A phenylalanine on a β-strand, flanked by leucine, isoleucine and methionine side chains, marked the middle of the binding site on a metallo-beta-lactamase domain-containing protein from an unclassified Bradyrhizobium. A 63-residue minibinder covered this hydrophobic patch with its strands and helices and reached the loops on either side.

Target sequence: MPDQVIDDKKTITLGGTTLELNYVGRNHSDNSLVMRLPKEKLVFVVDFAPIESVQFRNIPDNASPLEYIASLKKLAALDWERMIPGHPYAGGRLGTKKDVEDDIAYMEDLSAEVKKAADAGKCFDTAMKEVKLPKYEKWANYEASLPANVERFCYWWGRGY

Starting binder sequence: SEAVLYIDEDGIHIAEGTPESLAEALEKALKNENFRKIMKEKYGIEVPSIEEDIKQLKKYEKQ

This is the structural model for those sequences.
């Protein structure tokens, strides 16, 4: 029974407005909460769910890639229509469920391509130069951050953290 | 550490904090008329006026 889901939702009332705090697990932080306004179908997140951007260069190592992806899936499962990320992306537009689904897909595609490179003995430098994800090449920070994203996953596939 | 929620020319920013400080930062934003104006004008989202909600609650408390 250790796998029973504990309800990590708390509700706060601010002058008649309901604010839900939802813990989505580990990702860029050990205590990642999302803050939801239920009536407005609006969610506030911090930095783990960018919009049309590869993950920031130094993807934190406090959570495994599996935990990170699970937290994105928990976010996607909540009832909201617009997302405010921790940093503005894509000209400052708000996010949608599709943007979170794309973040999940990016992390899964990155994980799979880096696994191939790691199994071929190409981590670190060769993989960082050669691994490409053309599907995401127009995303923000693609050129600047993809090599560091690859490096992070080299550590994951090689060392398990 | 303290969370911060603010708006500049690039958009909306949320700095990481504790669960309590994140709730406080959002409360401050919802009390900020400029935040509500930008949410409506730029994003088409009507966020509540906490000040108006408090006024309505006080009307019922005076009975």

All structures and changes in binding described here were computed, and none was measured in an experiment. Each mutant was compared with the reference, the best design up to that point, which at first was the starting binder.

The I50M swap was predicted to destabilize the complex. In the reference, I50 lay in a binder loop and rested against target L14. With methionine there, the binder could not be placed reliably. Methionine is also hydrophobic, but it is longer and more flexible, so this spot may suit a more compact side chain.

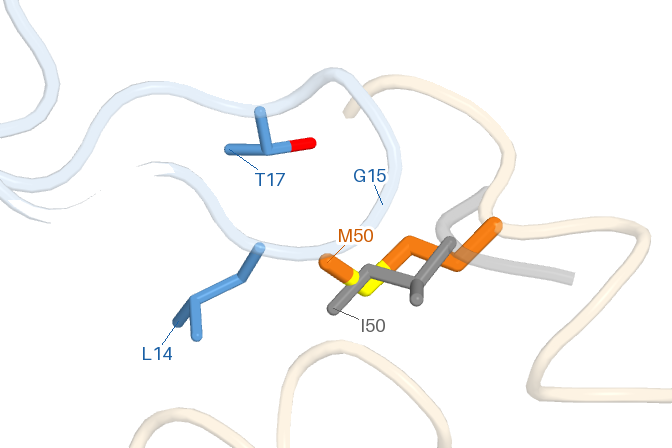
I50M near target L14, G15 and T17, with the old side chain in gray, the new one in orange and the target's residues in blue. In every panel, a dashed line is a polar contact in that particular model; only those that persist from model to model count as bonds in the text.

D10N left the predicted stability essentially unchanged. The binder's loop aspartate had touched target P88, whereas the asparagine made a backbone hydrogen bond to target G92. Nearby, binder H13 gained contact with target G86 and H87. Binder I14 moved its backbone hydrogen bond from target G86 to P85 and lost its packing with target F44 and G86. Gains and losses apparently balanced, and the swap was not kept.

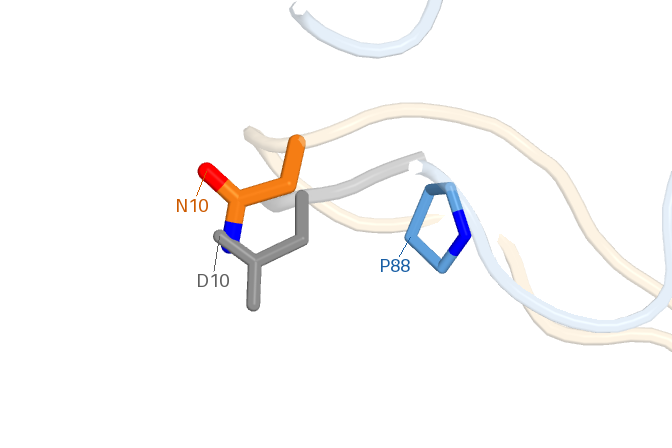
D10N beside target P88.

With I12L, the complex was predicted to be less stable. I12, on the binder's second strand, had leaned against target I84, and the mutant had no dependable binding mode. Leucine is the same size as isoleucine but branches farther from the backbone. The β-branched shape probably mattered, either for supporting the strand or for fitting its neighbor.

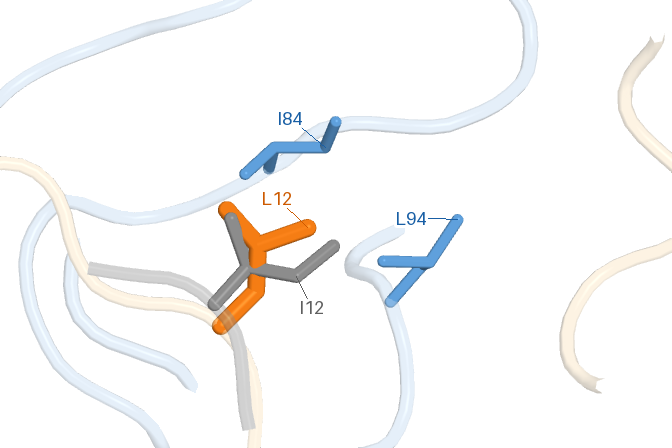
I12L with target I84 and L94.

Y43M was also predicted to destabilize the complex. From the binder's second helix, Y43 lay against target R93 and L94 and hydrogen-bonded to the backbone of target G92. Methionine offers neither a flat ring nor a hydroxyl, and either loss could explain why the mutant's position on the target became uncertain.

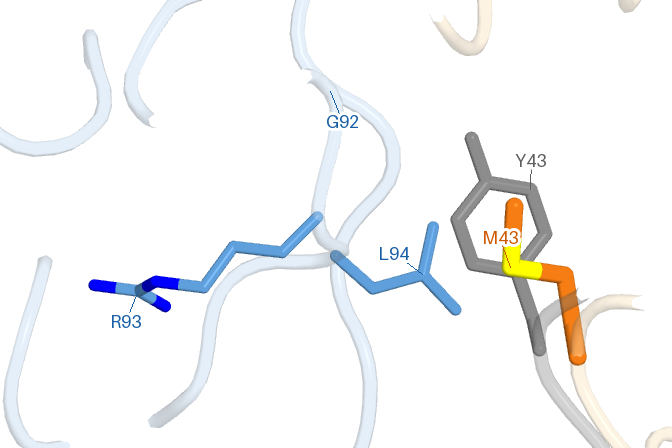
Y43M at target G92, R93 and L94.

For D10E+L30M+I45N+D53E, the prediction was a less stable complex. The original binder residues had touched target P88, L37, R82 and G15, respectively, and no trustworthy arrangement emerged for the mutant. Both acidic side chains grew longer, a helical leucine became more flexible, and a loop isoleucine turned polar. The effect could not be assigned to any one swap.

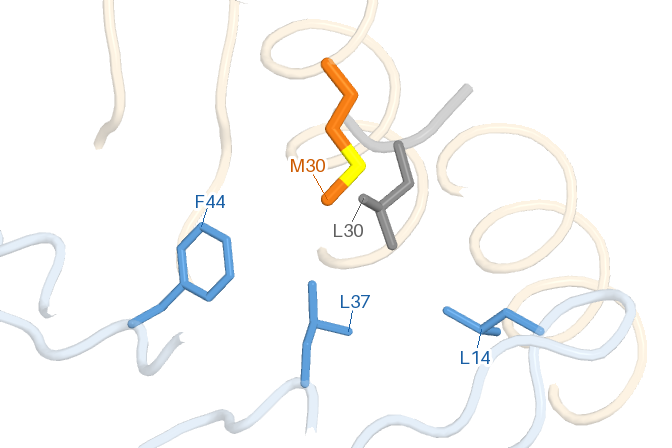
L30M near target L14, L37 and F44, with the mutant overlaid on the reference pose.

I14D lowered the predicted stability of the complex. Binder I14, on the second strand, had nestled against target F44 and G86 while its backbone hydrogen-bonded to G86. The aspartate mutant found no clear placement. Burying a carboxylate beside an aromatic ring means stripping away its water with little in return, which likely added to the cost of losing the hydrophobic side chain.

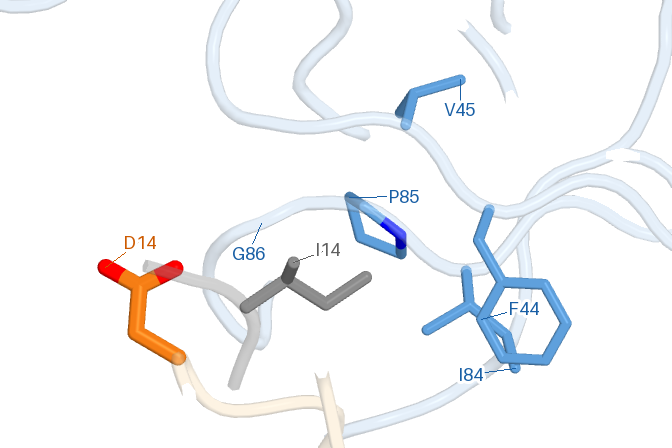
I14D among target F44, I84, P85 and G86, with the mutant overlaid on the reference pose.

Destabilization was likewise predicted for G11D. Binder G11, at the start of the second strand, had only grazed target P88, yet replacing it left the binding mode unresolved. So light a contact explains little. Glycine may have allowed a backbone shape or a close approach that aspartate could not.

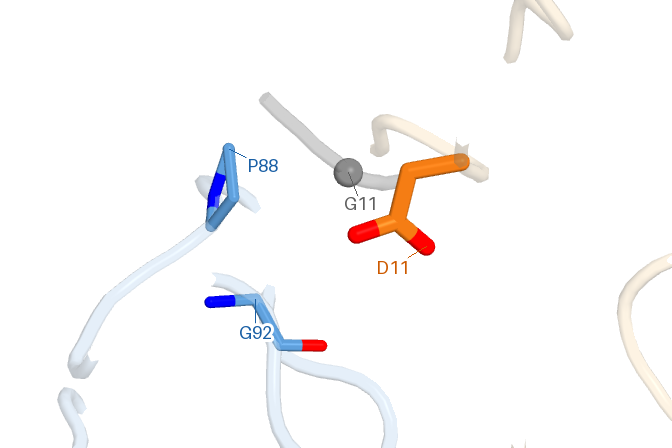
G11D near target P88 and G92, with the mutant overlaid on the reference pose.

The combination D10N+H13K+P48S+D53F was predicted to weaken the complex. In the reference, binder D10 and H13 met target P88, binder P48 sat against target T17 and E40, and binder D53 touched target G15. The mutant could not be docked with confidence. D10N had been neutral alone, which suggests looking to the other swaps: a ring exchanged for a long charged chain, a loop proline removed, and a bulky aromatic added. Their effects were not separated.

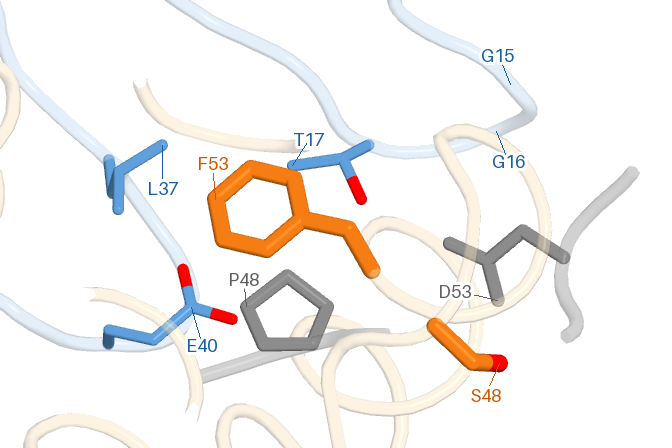
D53F and P48S near target G15, T17 and E40, with the mutant overlaid on the reference pose.

I14T was predicted to destabilize the complex. Threonine kept the β-branch of the binder's isoleucine and carried no charge, but it gave no reliable model of the contact with target F44 and G86. Together with I14D, this suggested that the position needed a sizable nonpolar surface, and that branching alone was not enough.

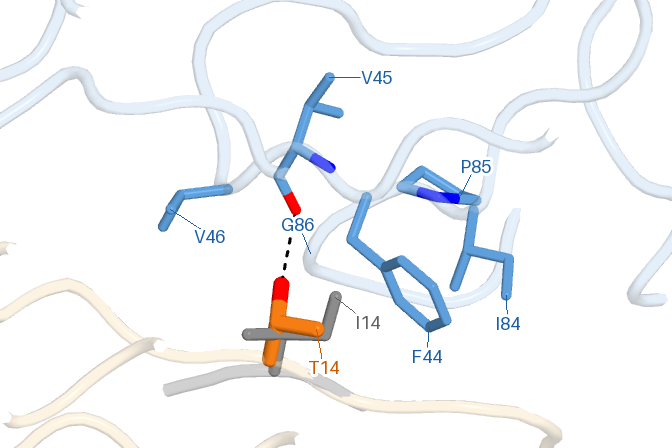
I14T among target F44, V46, I84 and G86.

Y43F, too, made the modelled complex less stable. Phenylalanine preserved the ring that had lain against target R93 and L94, but the binder's placement still became doubtful. Since only the hydroxyl was removed, its hydrogen bond to the target G92 backbone was probably important. The same loss would account for Y43M.

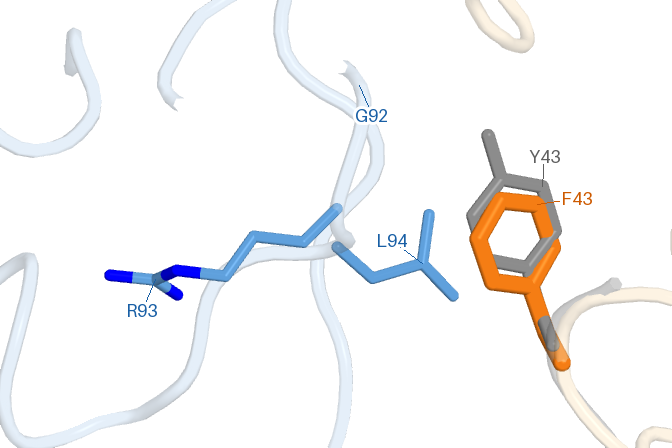
Y43F at target G92, R93 and L94.

L5I was predicted to stabilize the complex. On the binder's first strand, L5 had pressed against target F44, whereas I5 only brushed target F44 and M35. Elsewhere, binder I14 gained contact with target I84 and binder I54 with target G15, while binder D10 left target P88. Because the direct contact became lighter, the benefit was probably indirect: isoleucine favors strands and may have helped its neighbors settle. This mutant became the reference.

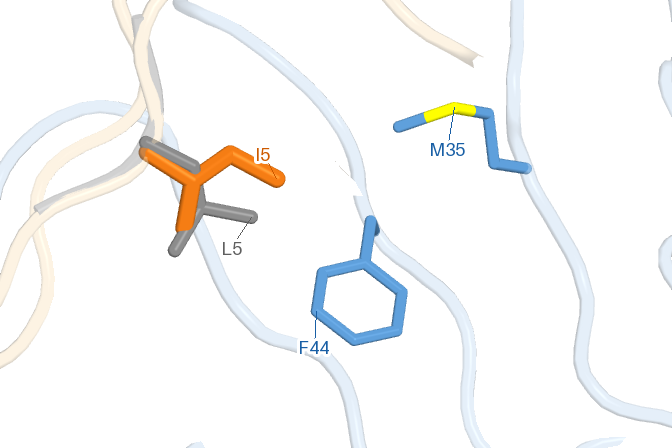
L5I beside target M35 and F44.

A large predicted destabilization followed H13L+I14F+P48S+D53F. Binder H13 had touched target P88, and binder I14 had fitted among target F44, I84 and G86. Binder P48 and D53 had met target T17 and G15, respectively. The mutant lacked a credible bound arrangement. Phenylalanine may have been too bulky at position 14, but with the other swaps present this remained a guess.

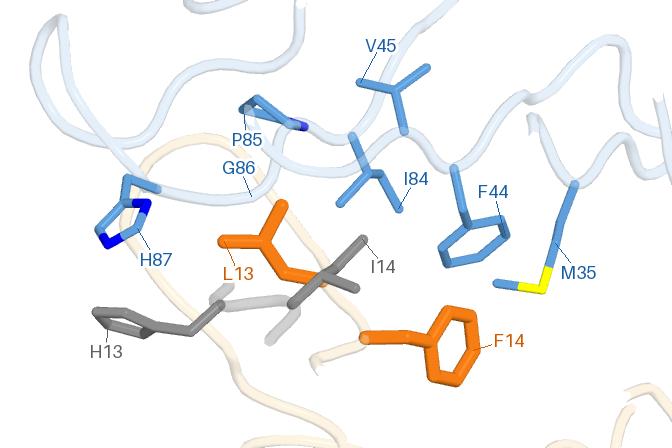
I14F and H13L near target F44, I84, G86 and H87, with the mutant overlaid on the reference pose.

F35E was predicted to destabilize the complex severely. F35, on the binder's second helix, had formed an aromatic contact with target F44, and the binding mode lost its definition without it. Glutamate removed the ring and brought a charge to the middle of the hydrophobic patch, both plausible causes.

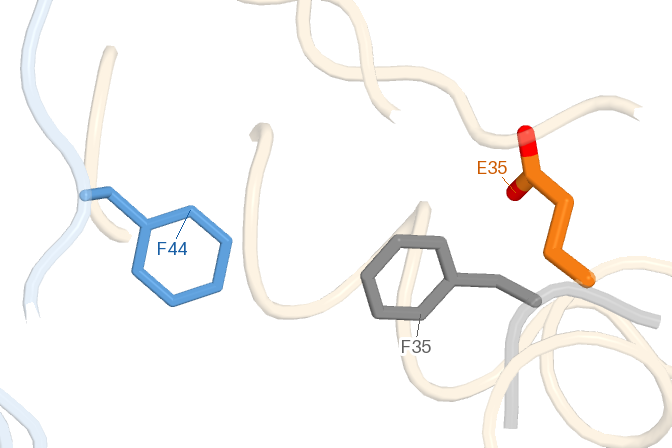
F35E facing target F44.

With L26V, the predicted stability of the complex rose. In the binder's first helix, valine reached the same target residues as leucine had: L19, M35 and F44. Binder I5 now sat firmly against target F44 and binder M39 gained target L42, although binder I54 lost target G15. The smaller side chain may have let the surfaces close more snugly while staying hydrophobic. The new reference carried L5I+L26V.

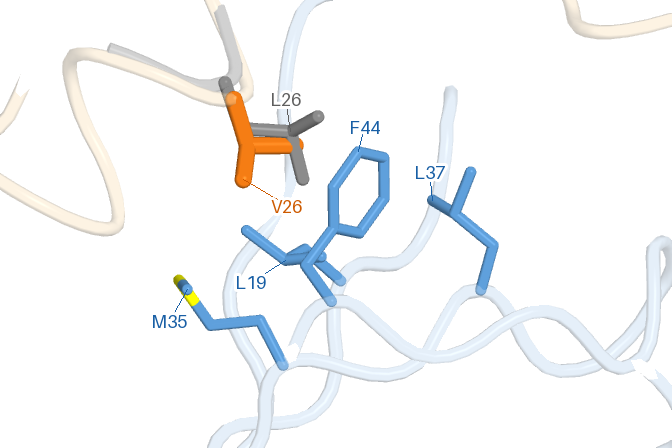
L26V among target L19, M35, L37 and F44.

G11Y+I12M+Y43I+D53S was predicted to be strongly destabilizing. Binder G11 had skimmed target P88, binder I12 had met target I84, and binder D53 had touched target G15. Binder Y43 had kept its contacts with target G92, R93 and L94 and by now also made a backbone hydrogen bond to target R82. No convincing pose was found for the mutant. Positions 11, 12 and 43 had each been sensitive to single swaps, so several losses may have added up.

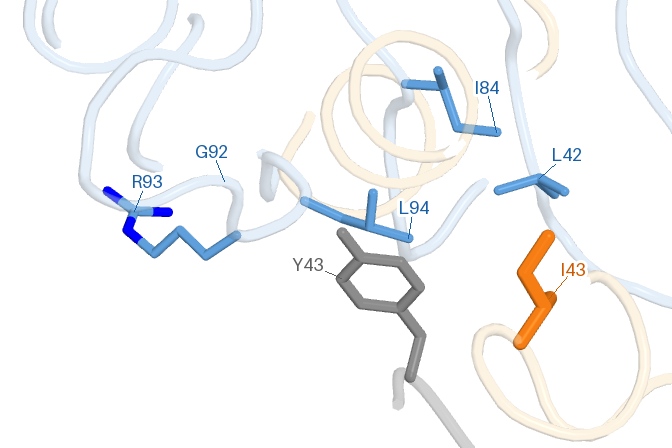
Y43I near target G92, R93 and L94, with the mutant overlaid on the reference pose.

S49V+I50P+E61D+K62N was predicted to stabilize the complex. Binder S49 had made no lasting contact, and the valine lightly touched target T17. Binder P50 kept the isoleucine's contact with target L14 and added T17. Next to it, binder E51 gained a backbone hydrogen bond to target L14, and binder E52 came against target L14 and G15. Binder positions 61 and 62 had no persistent target contact before or after. Proline may have stiffened the loop in a useful shape, consistent with the poorer showing of flexible methionine, but no swap here was tested alone. All four joined the reference.

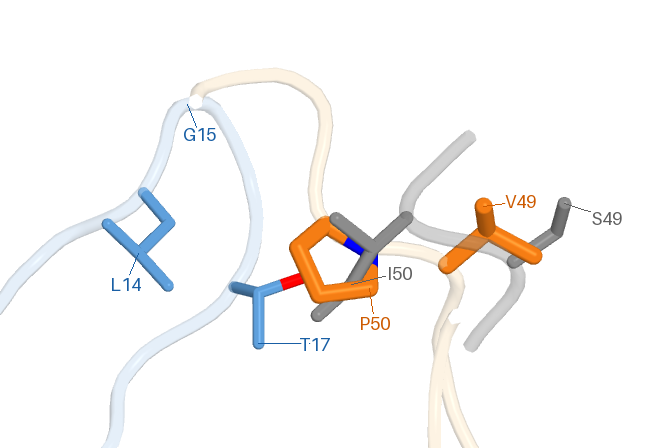
I50P and S49V near target L14, G15 and T17.

For I5W, a sharp drop in the complex's stability was predicted. Tryptophan kept the isoleucine's contact with target F44, reached target I84 and hydrogen-bonded to the backbone of target P85. Binder L22, F35 and M39 also gained contacts, with target V34, I84 and L94, respectively. However, binder I14 lost target I84 and P85, and binder E16 lost its hydrogen bond to target S29. The large ring seems to have taken space from the second strand, so its new contacts came at the expense of more useful ones.

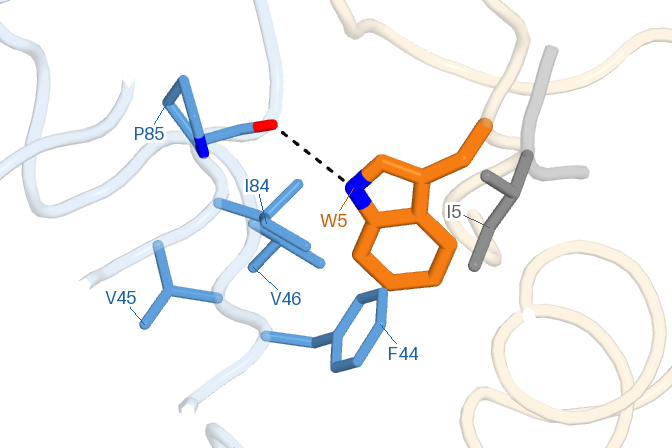
I5W among target F44, I84 and P85.

P19D was predicted to destabilize the complex greatly. In the binder's first helix, P19 had rested on target L33, whereas aspartate made no sustained contact. The binder shifted, its I14 lost target P85 and G86, and its E16 lost the hydrogen bond to target S29. Proline's rigid, nonpolar ring probably helped position the preceding loop and strand, which a charged side chain could not do.

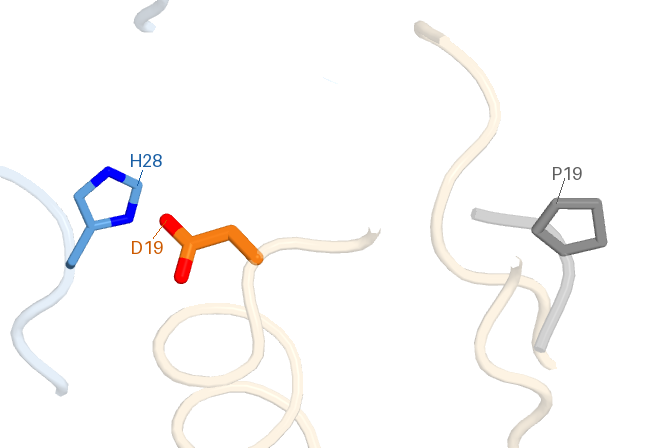
P19D near target H28, with the reference binder overlaid on the mutant's pose.

The best design overall carried L5I+L26V+S49V+I50P+E61D+K62N. It was predicted to form a much more stable complex than the starting binder, and its interface was modelled with confidence.

Final binder sequence: SEAVIYIDEDGIHIAEGTPESLAEAVEKALKNENFRKIMKEKYGIEVPVPEEDIKQLKKYDNQ

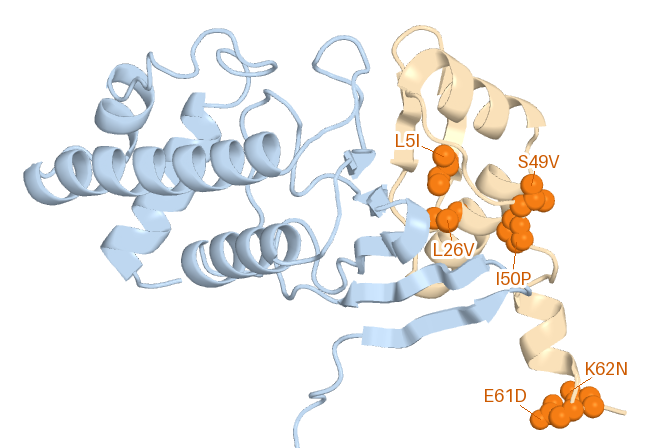
The final complex, with the target in pale blue, the binder in pale orange and the side chains that differ from the start as orange spheres.

The predictions favored a closely fitted hydrophobic cover over target F44 and its neighbors L19, M35 and I84. On the binder, that meant isoleucine at strand positions 5, 12 and 14, a small valine at 26, and phenylalanine at 35. Around this center, they favored tyrosine at binder position 43, with its hydroxyl available to the target G92 backbone, glycine at 11, and proline at 19 against target L33. The best model also had hydrogen bonds from binder I14 to target G86, binder E16 to target S29, and binder E51 to target L14. The loop containing V49 and P50 suited target L14 and T17, though the evidence applied only to the combined swaps.

The predictions disfavored polar or charged side chains at binder positions 14, 19 and 35, tryptophan at 5, methionine at 50, and even the conservative I12L and Y43F. They preferred side chains that fitted while leaving the neighboring contacts and hydrogen bonds in place.